# Nanobody substitutions against an anti-sigma factor antagonist

The target is an anti-sigma factor antagonist from Pseudomonadota.

Target sequence: MNLPTREQAGVLIVSVSGRIDHNASEEFTKALEPLLDRCAKGCPALLLDFSGVDYISSAGLRVLMLASRRSKVQQGVFAIAALQPMVQEVFAISRFNLIVPCYISVDAACRVIGA

Starting nanobody, numbered sequentially along its chain: QVQLVESGGGLVQAGGSLRLSCAASGRGSRLLVGAWFRRAPGKEREFVAAISLGRGRTYYTDSVKGRFTISRDHAKNTVSLQMNSLRPEDTAVYYCAALWVPRETEPLTYSWGQGTRVTVSA

Co-folded model of the target and the binder:
């Protein structure tokens, strides 16, 4: 799984796309690990751009929950932006947005969590 | 700041019906998803039903499918739960919940109502 990155306003933005189902969750974990290594105190915030994600399973949510827990232990800032409507519904049902801040857009997130 | 107020709870005999309503109010808010959860005595809150306020798509937990119907009135910012063929196992405090957008520079927010009690007697 490729996770293209860019920086904007002191935020490390990670483009995520496609379906994060049970089969993709291990690849997602592995691809995310080196980015999470750098999600720590005094380092750029890590923002997942979900604009390309059209599906997420419970296994995919678990990857995000573990990422959020790790970022908190490291005192890093971790957030998600630009959820598609189906993913918004999954987050609402699972109450996942209480775990990770979710912004309406990448630009909105950068204004809040950026430098 | 969305405030959610539930109504329509009460006591009903098994096989009966109730309609719960949830009114949402708040400045500059846009509701994305409306939902109902419930908490039976001695148990944790569980998901009951949800509706996408933009798409109209509905979701239900398995135990209520075919008996409960979630609906919306976008103009009035209300979400309703029609509960038919009620069973004693449906006895719970029912909570309205919403995922909503405050101002653009704030994260998506999840708000709860105070709950409305539903009791289904045998």
């Amino acid at each position: 799984m490729n996770l293209p990155t860019r920086e904007q306003a002191g935020v490390l933005i990670v483009s995520v796309s496609g379906r994060i189902d049970h089969n993709a969750s291990e690849e997602f974990t592995k691809a995310l690990e080196p980015l999470l290594d750098r999600c720590a105190k005094g380092c750029p915030a890590l923002l997942l751009d979900f604009s390309g994600v059209d599906y997420i399973s419970s296994a995919g949510l678990r990857v995000l929950m573990l990422a959020s827990r790790r970022s908190k232990v490291q005192q890093g800032v971790f957030a998600i932006a630009a959820l598609q409507p189906m993913v918004q519904e999954v987050f609402a049902i699972s109450r996942f947005n209480l775990i990770v801040p979710c912004y309406i857009s990448v630009d909105a997130a950068c204004r809040v969590i950026g430098a | 700041q969305v405030q959610l107020v539930e109504s329509g709870g009460g006591l009903v005999q098994a096989g009966g019906s109730l309609r719960l309503s949830c009114a949402a109010s708040g400045r500059g808010s846009r509701l994305l998803v409306g939902a109902w959860f419930r908490r039976a005595p001695g148990k944790e809150r569980e998901f009951v039903a949800a509706i996408s306020l933009g798409r109209g798509r509905t979701y239900y937990t398995d135990s209520v499918k075919g008996r409960f119907t979630i609906s919306r009135d976008h103009a009035k910012n209300t979400v309703s739960l029609q509960m038919n063929s009620l069973r004693p196992e449906d006895t719970a405090v029912y909570y309205c919940a919403a995922l909503w957008v405050p101002r653009e520079t704030e994260p998506l927010t999840y708000s709860w109502g105070q709950g409305t009690r539903v009791t289904v007697s045998a």

Every structure and binding outcome described here is predicted by computation, and none is measured.

1. What happens when the binder's CDR3 loop takes the substitution Pro107 to Trp? The mutant is expected to be a much weaker binder than the starting design. Proline rests against the target's Pro101 and Tyr103, whereas with tryptophan the nanobody cannot be placed reliably on the target. The broad, rigid ring may fit this spot poorly, and proline stays.

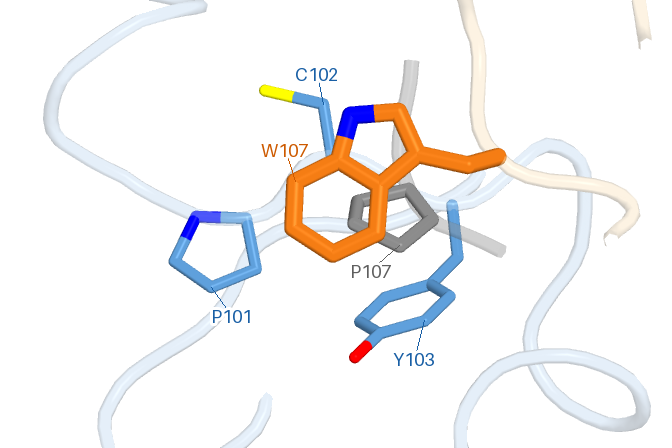
Binder Pro107 to Trp, with the old side chain gray, the new one orange, and target Pro101, Cys102 and Tyr103 blue. These views use one predicted model apiece and draw its polar contacts as dashes; some don't hold up in repeat predictions, and the text doesn't count them.

2. How does Leu99 to Phe, earlier in CDR3, fare? A much weaker binder is expected. Leucine lies against Gln88, Ala92 and Asn97 on a helical part of the target, and the mutant has no dependable binding position. Phenylalanine is also hydrophobic, so the trouble probably lies in its size or flat shape.

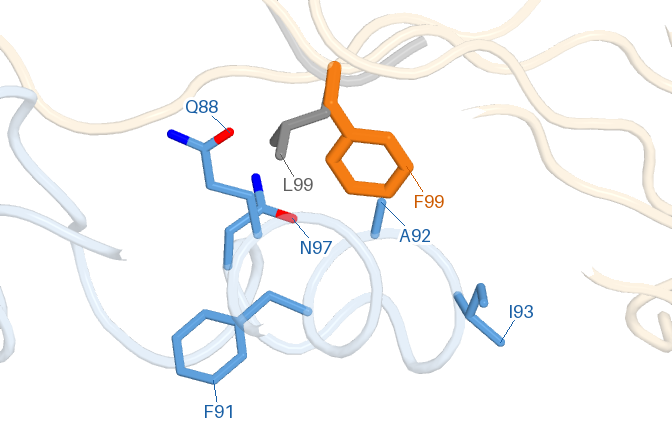
Binder Leu99 to Phe, laid onto the earlier pose, near target Gln88, Ala92 and Asn97.

3. And if the substitution is Leu99 to Asn? This too is expected to bind far more weakly. Leucine's fit against the target's Gln88, Ala92 and Asn97 gives way to an uncertain complex. Asparagine branches at the same point as leucine, but its polar amide is presumably a poor cover for the alanine's methyl group.

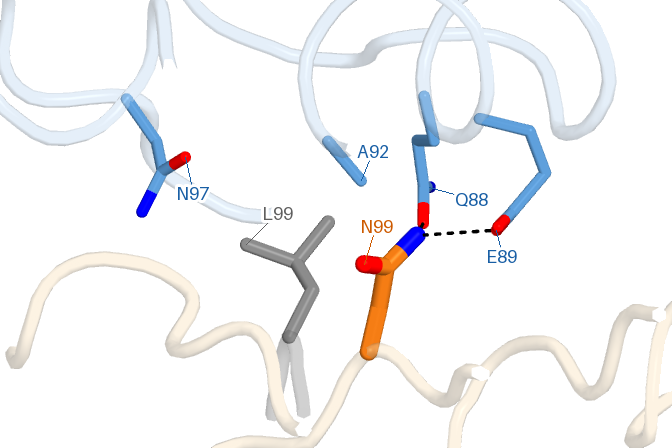
Binder Leu99 to Asn, beside target Gln88, Glu89, Ala92 and Asn97.

4. What does Pro107 to Arg do in CDR3? It is expected to give a stronger binder, and the mutant becomes the working design. Arginine keeps the contacts with the target's Pro101 and Tyr103, plausibly by laying its long, flexible chain along their rings. Next door, the binder's Glu106 gains a backbone-to-backbone hydrogen bond with target Ile104 and settles against both it and target Ala108, although binder Leu99 loses touch with target Asn97. The benefit may therefore come from how the loop sits once proline's constraint is lifted.

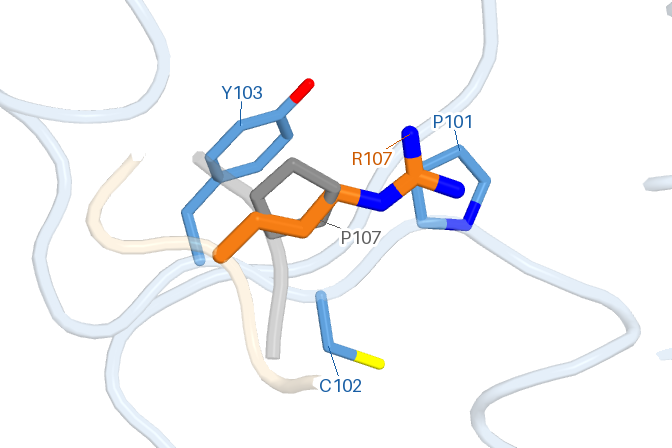
Binder Pro107 to Arg, beside target Pro101, Cys102 and Tyr103.

5. Suppose CDR3 takes Val101 to Glu together with Tyr110 to Pro: what follows? The expectation is a much weaker binder than the working design. Valine touches the target's Ile104, while tyrosine hydrogen-bonds to the backbone of target Ala92 and lies against Ala92, Arg95 and Leu98. The mutant yields no trustworthy complex. Proline cannot supply tyrosine's ring or hydroxyl, and glutamate brings charge to a hydrophobic contact, so either could be responsible.

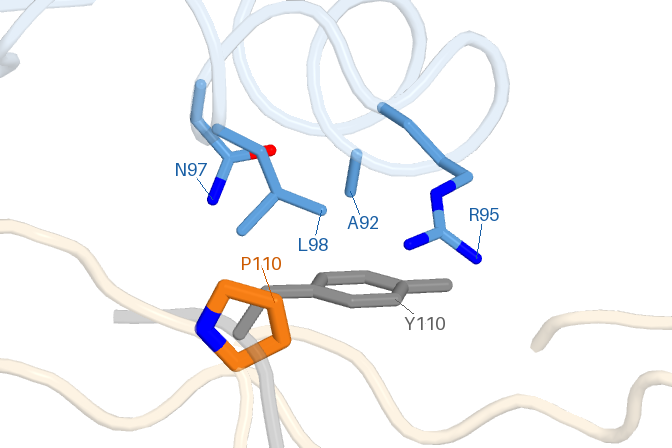
Binder Tyr110 to Pro, near target Ala92, Arg95, Asn97 and Leu98.

6. What about two aspartates in CDR3, Leu99 to Asp and Glu106 to Asp? The pair is expected to weaken binding greatly. In the working design, leucine meets the target's Gln88 and Ala92, and glutamate supplements its contacts at target Ile104 and Ala108 with a salt bridge to Arg111. No reliable arrangement emerges for the mutant. A charge in leucine's place is a likely cost, though the effect of shortening glutamate cannot be separated from it.

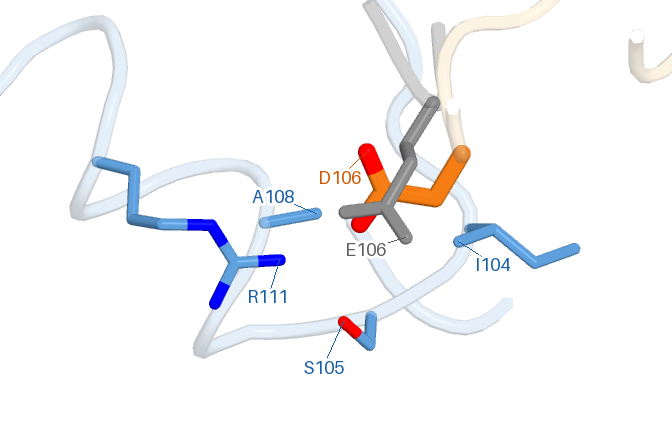
Binder Glu106 to Asp, laid onto the earlier pose, near target Ile104, Ala108 and Arg111.

7. Over in CDR1, what comes of Arg30 to Ser? The mutant is expected to bind about as well as the working design. Neither side chain makes a lasting contact with the target, which probably explains the indifference. Arginine is retained.

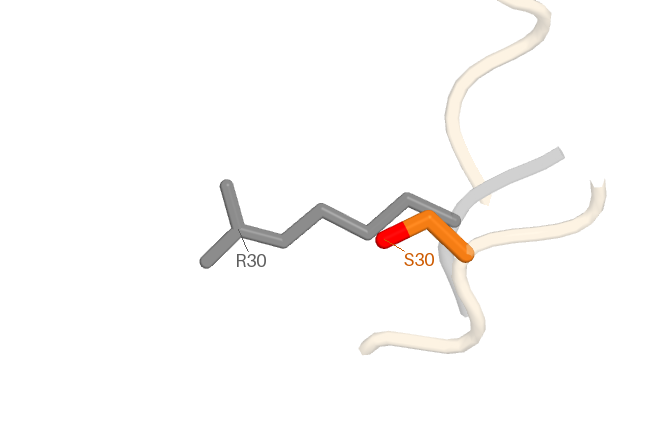
Binder Arg30 to Ser, with no target residue close enough to be drawn.

8. How does CDR3 respond to Leu99 to Gln combined with Glu106 to Ile? This is expected to be a far weaker binder. Leucine's contacts with the target's Gln88 and Ala92, and glutamate's with its Ile104, Ala108 and Arg111, give way to an unresolved placement. A polar residue at binder position 99 recalls the asparagine mutant, but isoleucine may contribute too.

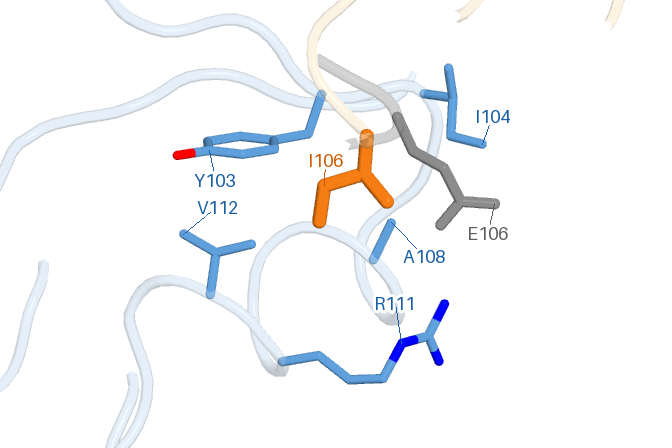
Binder Glu106 to Ile, near target Tyr103, Ile104, Ala108 and Arg111.

9. What if the CDR3 pair is Val101 to Lys and Glu106 to Trp? Again, much weaker binding is expected. Both original residues touch the target's Ile104, and the mutant finds no convincing position. Lysine's charge or tryptophan's bulk could disturb that shared patch, and this mutant cannot tell us which.

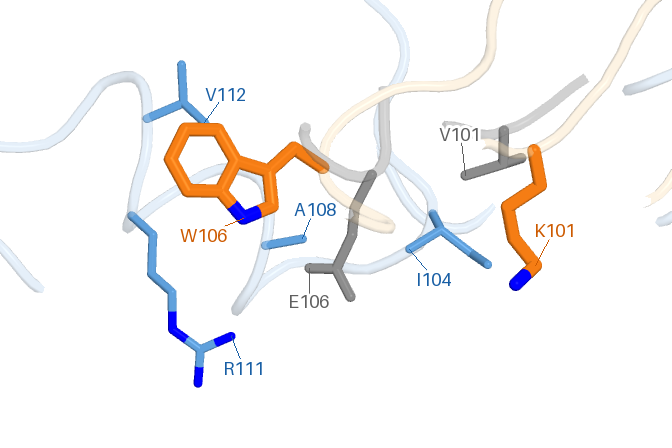
Binder Val101 to Lys and Glu106 to Trp, near target Ile104, Ala108 and Arg111.

10. Where does Arg107 to Asn, also in CDR3, lead? The result is expected to be a much weaker binder. Arginine lies along the target's Pro101 and Tyr103, while asparagine leaves the complex undetermined. Proline and arginine both offer a run of aliphatic carbons that asparagine and tryptophan lack, which may be what this surface prefers.

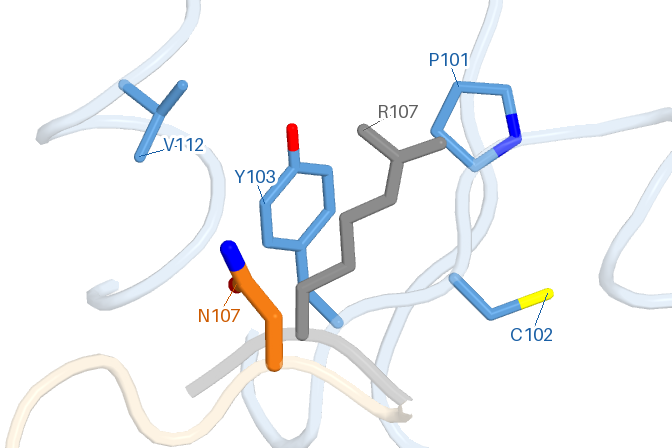
Binder Arg107 to Asn, laid onto the earlier pose, near target Pro101, Cys102 and Tyr103.

11. What of exchanging isomers in CDR3, Leu99 to Ile? Even this is expected to make a far weaker binder. Leucine sits against the target's Gln88 and Ala92, but isoleucine gives no credible docking. The two match in size and differ in where they branch, suggesting that this position needs leucine's particular shape.

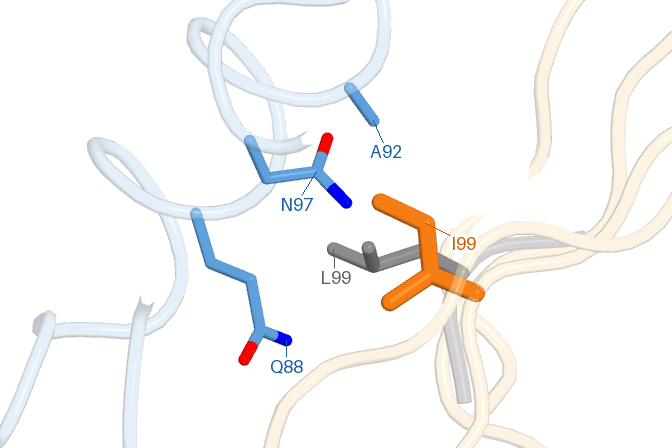
Binder Leu99 to Ile, beside target Gln88, Ala92 and Asn97.

12. Turning to CDR2, what is the effect of Tyr59 to Ile? The mutant is expected to be a weaker binder. Isoleucine still touches the target's Glu89 and Ile93 but cannot make tyrosine's hydrogen bond to Glu89. The binder's Arg57 takes over from Arg55 in a salt bridge to that glutamate, and its Leu32 and Val33 gain contact with target Gln88. These adjustments apparently fail to make up for the lost ring and hydroxyl.

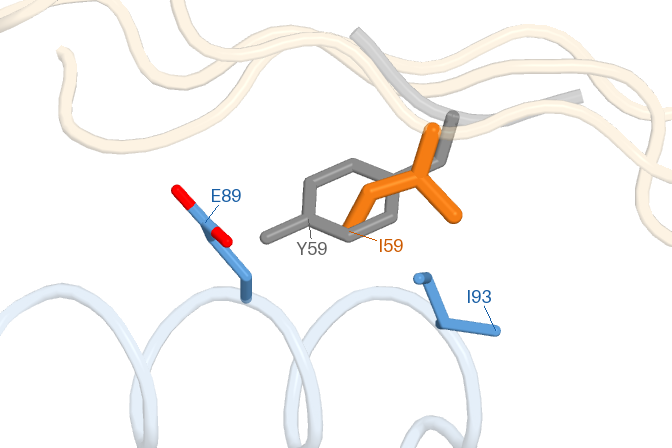
Binder Tyr59 to Ile, beside target Glu89 and Ile93.

13. How does Leu32 to Asp in CDR1 turn out? Binding is expected to be much weaker. Leucine only grazes the target's Gln88, yet the aspartate mutant cannot be positioned with confidence. So slight a contact does not explain so large a loss.

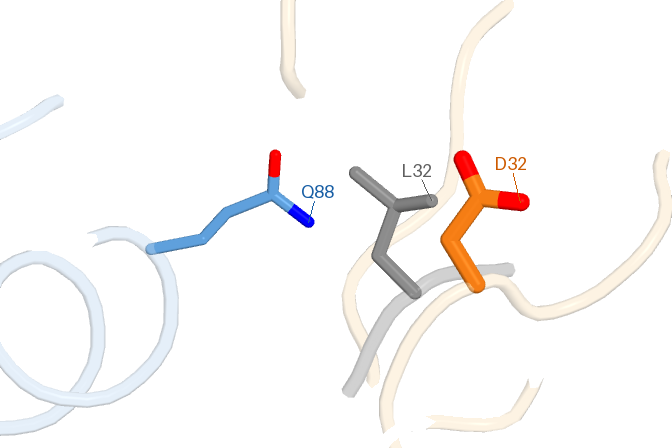
Binder Leu32 to Asp, near target Gln88.

14. Back in CDR2, what does Tyr59 to Thr bring? A far weaker binder is expected. Tyrosine hydrogen-bonds to the target's Glu89 and leans on Ile93, whereas threonine produces no settled complex. Its hydroxyl probably cannot reach as far, and it offers less hydrophobic surface than isoleucine, which may explain the greater loss.

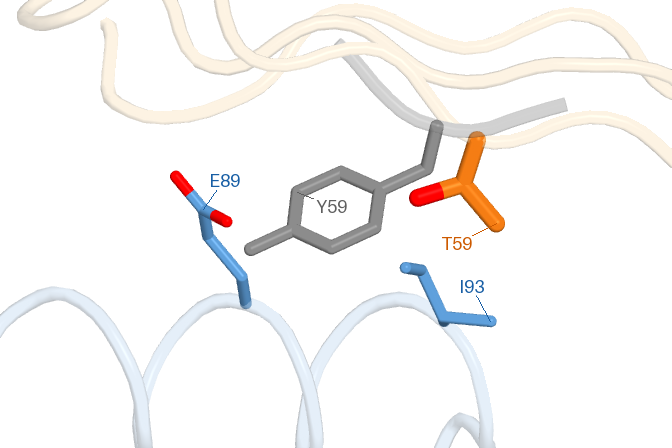
Binder Tyr59 to Thr, beside target Glu89 and Ile93.

15. What happens with Arg55 to Gly in the same loop? Expected binding is essentially unchanged, and the working design keeps arginine. Its salt bridge to the target's Glu89 disappears, and glycine makes no regular contact. However, the binder's Arg57 pairs with Glu89 instead, which likely compensates.

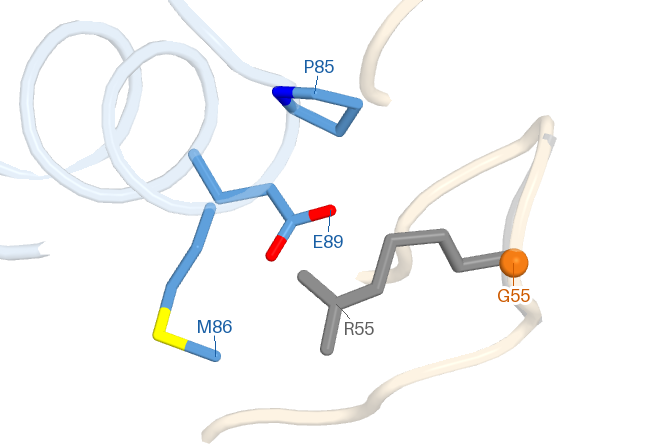
Binder Arg55 to Gly, near target Pro85, Met86 and Glu89.

16. And what about Glu106 to Gly in CDR3? This mutant is expected to be a stronger binder and becomes the working design. Glycine gives up the packing against the target's Ile104 and Ala108 and the salt bridge to its Arg111, but keeps the backbone hydrogen bond with Ile104. The binder's Leu99 and Tyr110 both regain contact with target Asn97. Glycine's flexibility may let the loop hold that bond while seating better elsewhere.

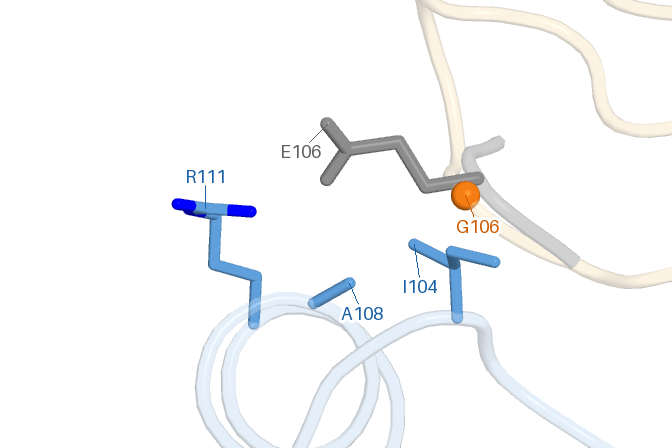
Binder Glu106 to Gly, near target Ile104, Ala108 and Arg111.

17. What results from Arg55 to Met in CDR2 together with Thr109 to Val in CDR3? A stronger binder is expected, and both substitutions are kept. Beforehand, arginine touches the target's Pro85 and Met86 and pairs with Glu89, while threonine just brushes target Asn97. Neither new residue contacts the target consistently. Binder Arg57 picks up the salt bridge and binder Leu32 meets target Gln88, while binder Val101 leaves target Ile104. These shifts do not clearly explain the gain, and neither substitution can be credited alone.

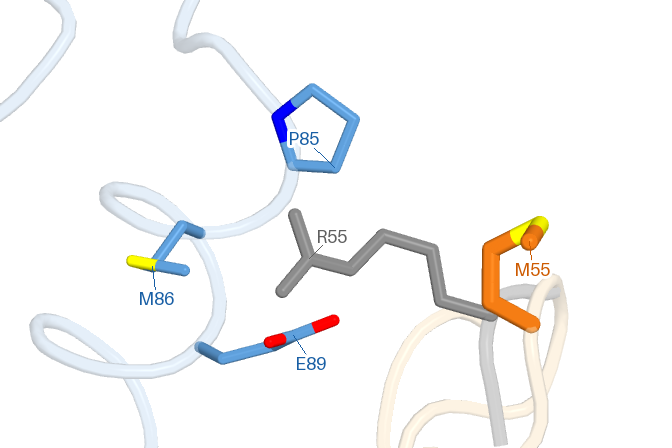
Binder Arg55 to Met, near target Pro85, Met86 and Glu89.

The best design overall carries Arg55 to Met, Glu106 to Gly, Pro107 to Arg and Thr109 to Val. It is expected to be a much stronger binder than the starting nanobody, and its interface is predicted with confidence.

Final sequence: QVQLVESGGGLVQAGGSLRLSCAASGRGSRLLVGAWFRRAPGKEREFVAAISLGMGRTYYTDSVKGRFTISRDHAKNTVSLQMNSLRPEDTAVYYCAALWVPRETGRLVYSWGQGTRVTVSA

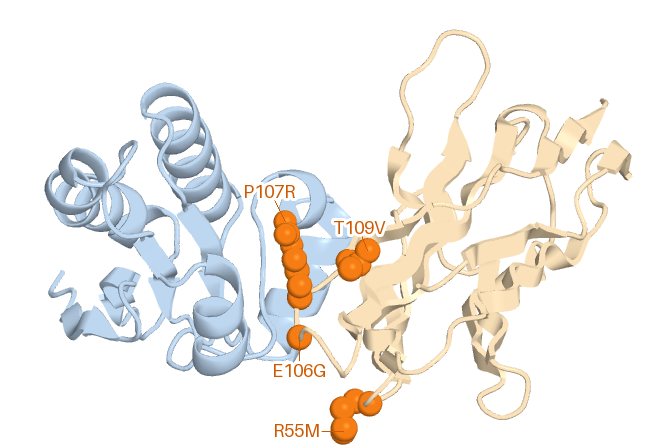
The whole final complex, with the target pale blue, the binder pale orange, and side chains that differ from the start as orange spheres.

What, then, does this target want from a binder? On its helical surface, the predictions favor leucine at binder position 99, against target Gln88, Ala92 and Asn97, and tyrosine at position 59, which touches target Ile93 and hydrogen-bonds to Glu89. That glutamate also takes a hydrogen bond from binder Ser52 and a salt bridge from a CDR2 arginine at either 55 or 57. The binder's aromatic Phe37, Tyr110 and Trp112 gather around target Arg95, and its Phe47 lies against target Ile93, though none of these is tested alone.

Along the target's stretch from Pro101 to Ile104, the predictions favor backbone hydrogen bonds from binder positions 106 and 108, with flexible glycine at 106 and arginine's long chain at 107. They disfavor aromatic, polar or differently branched replacements for binder Leu99, tryptophan or asparagine at 107, shorter side chains at 59, and aspartate at 32.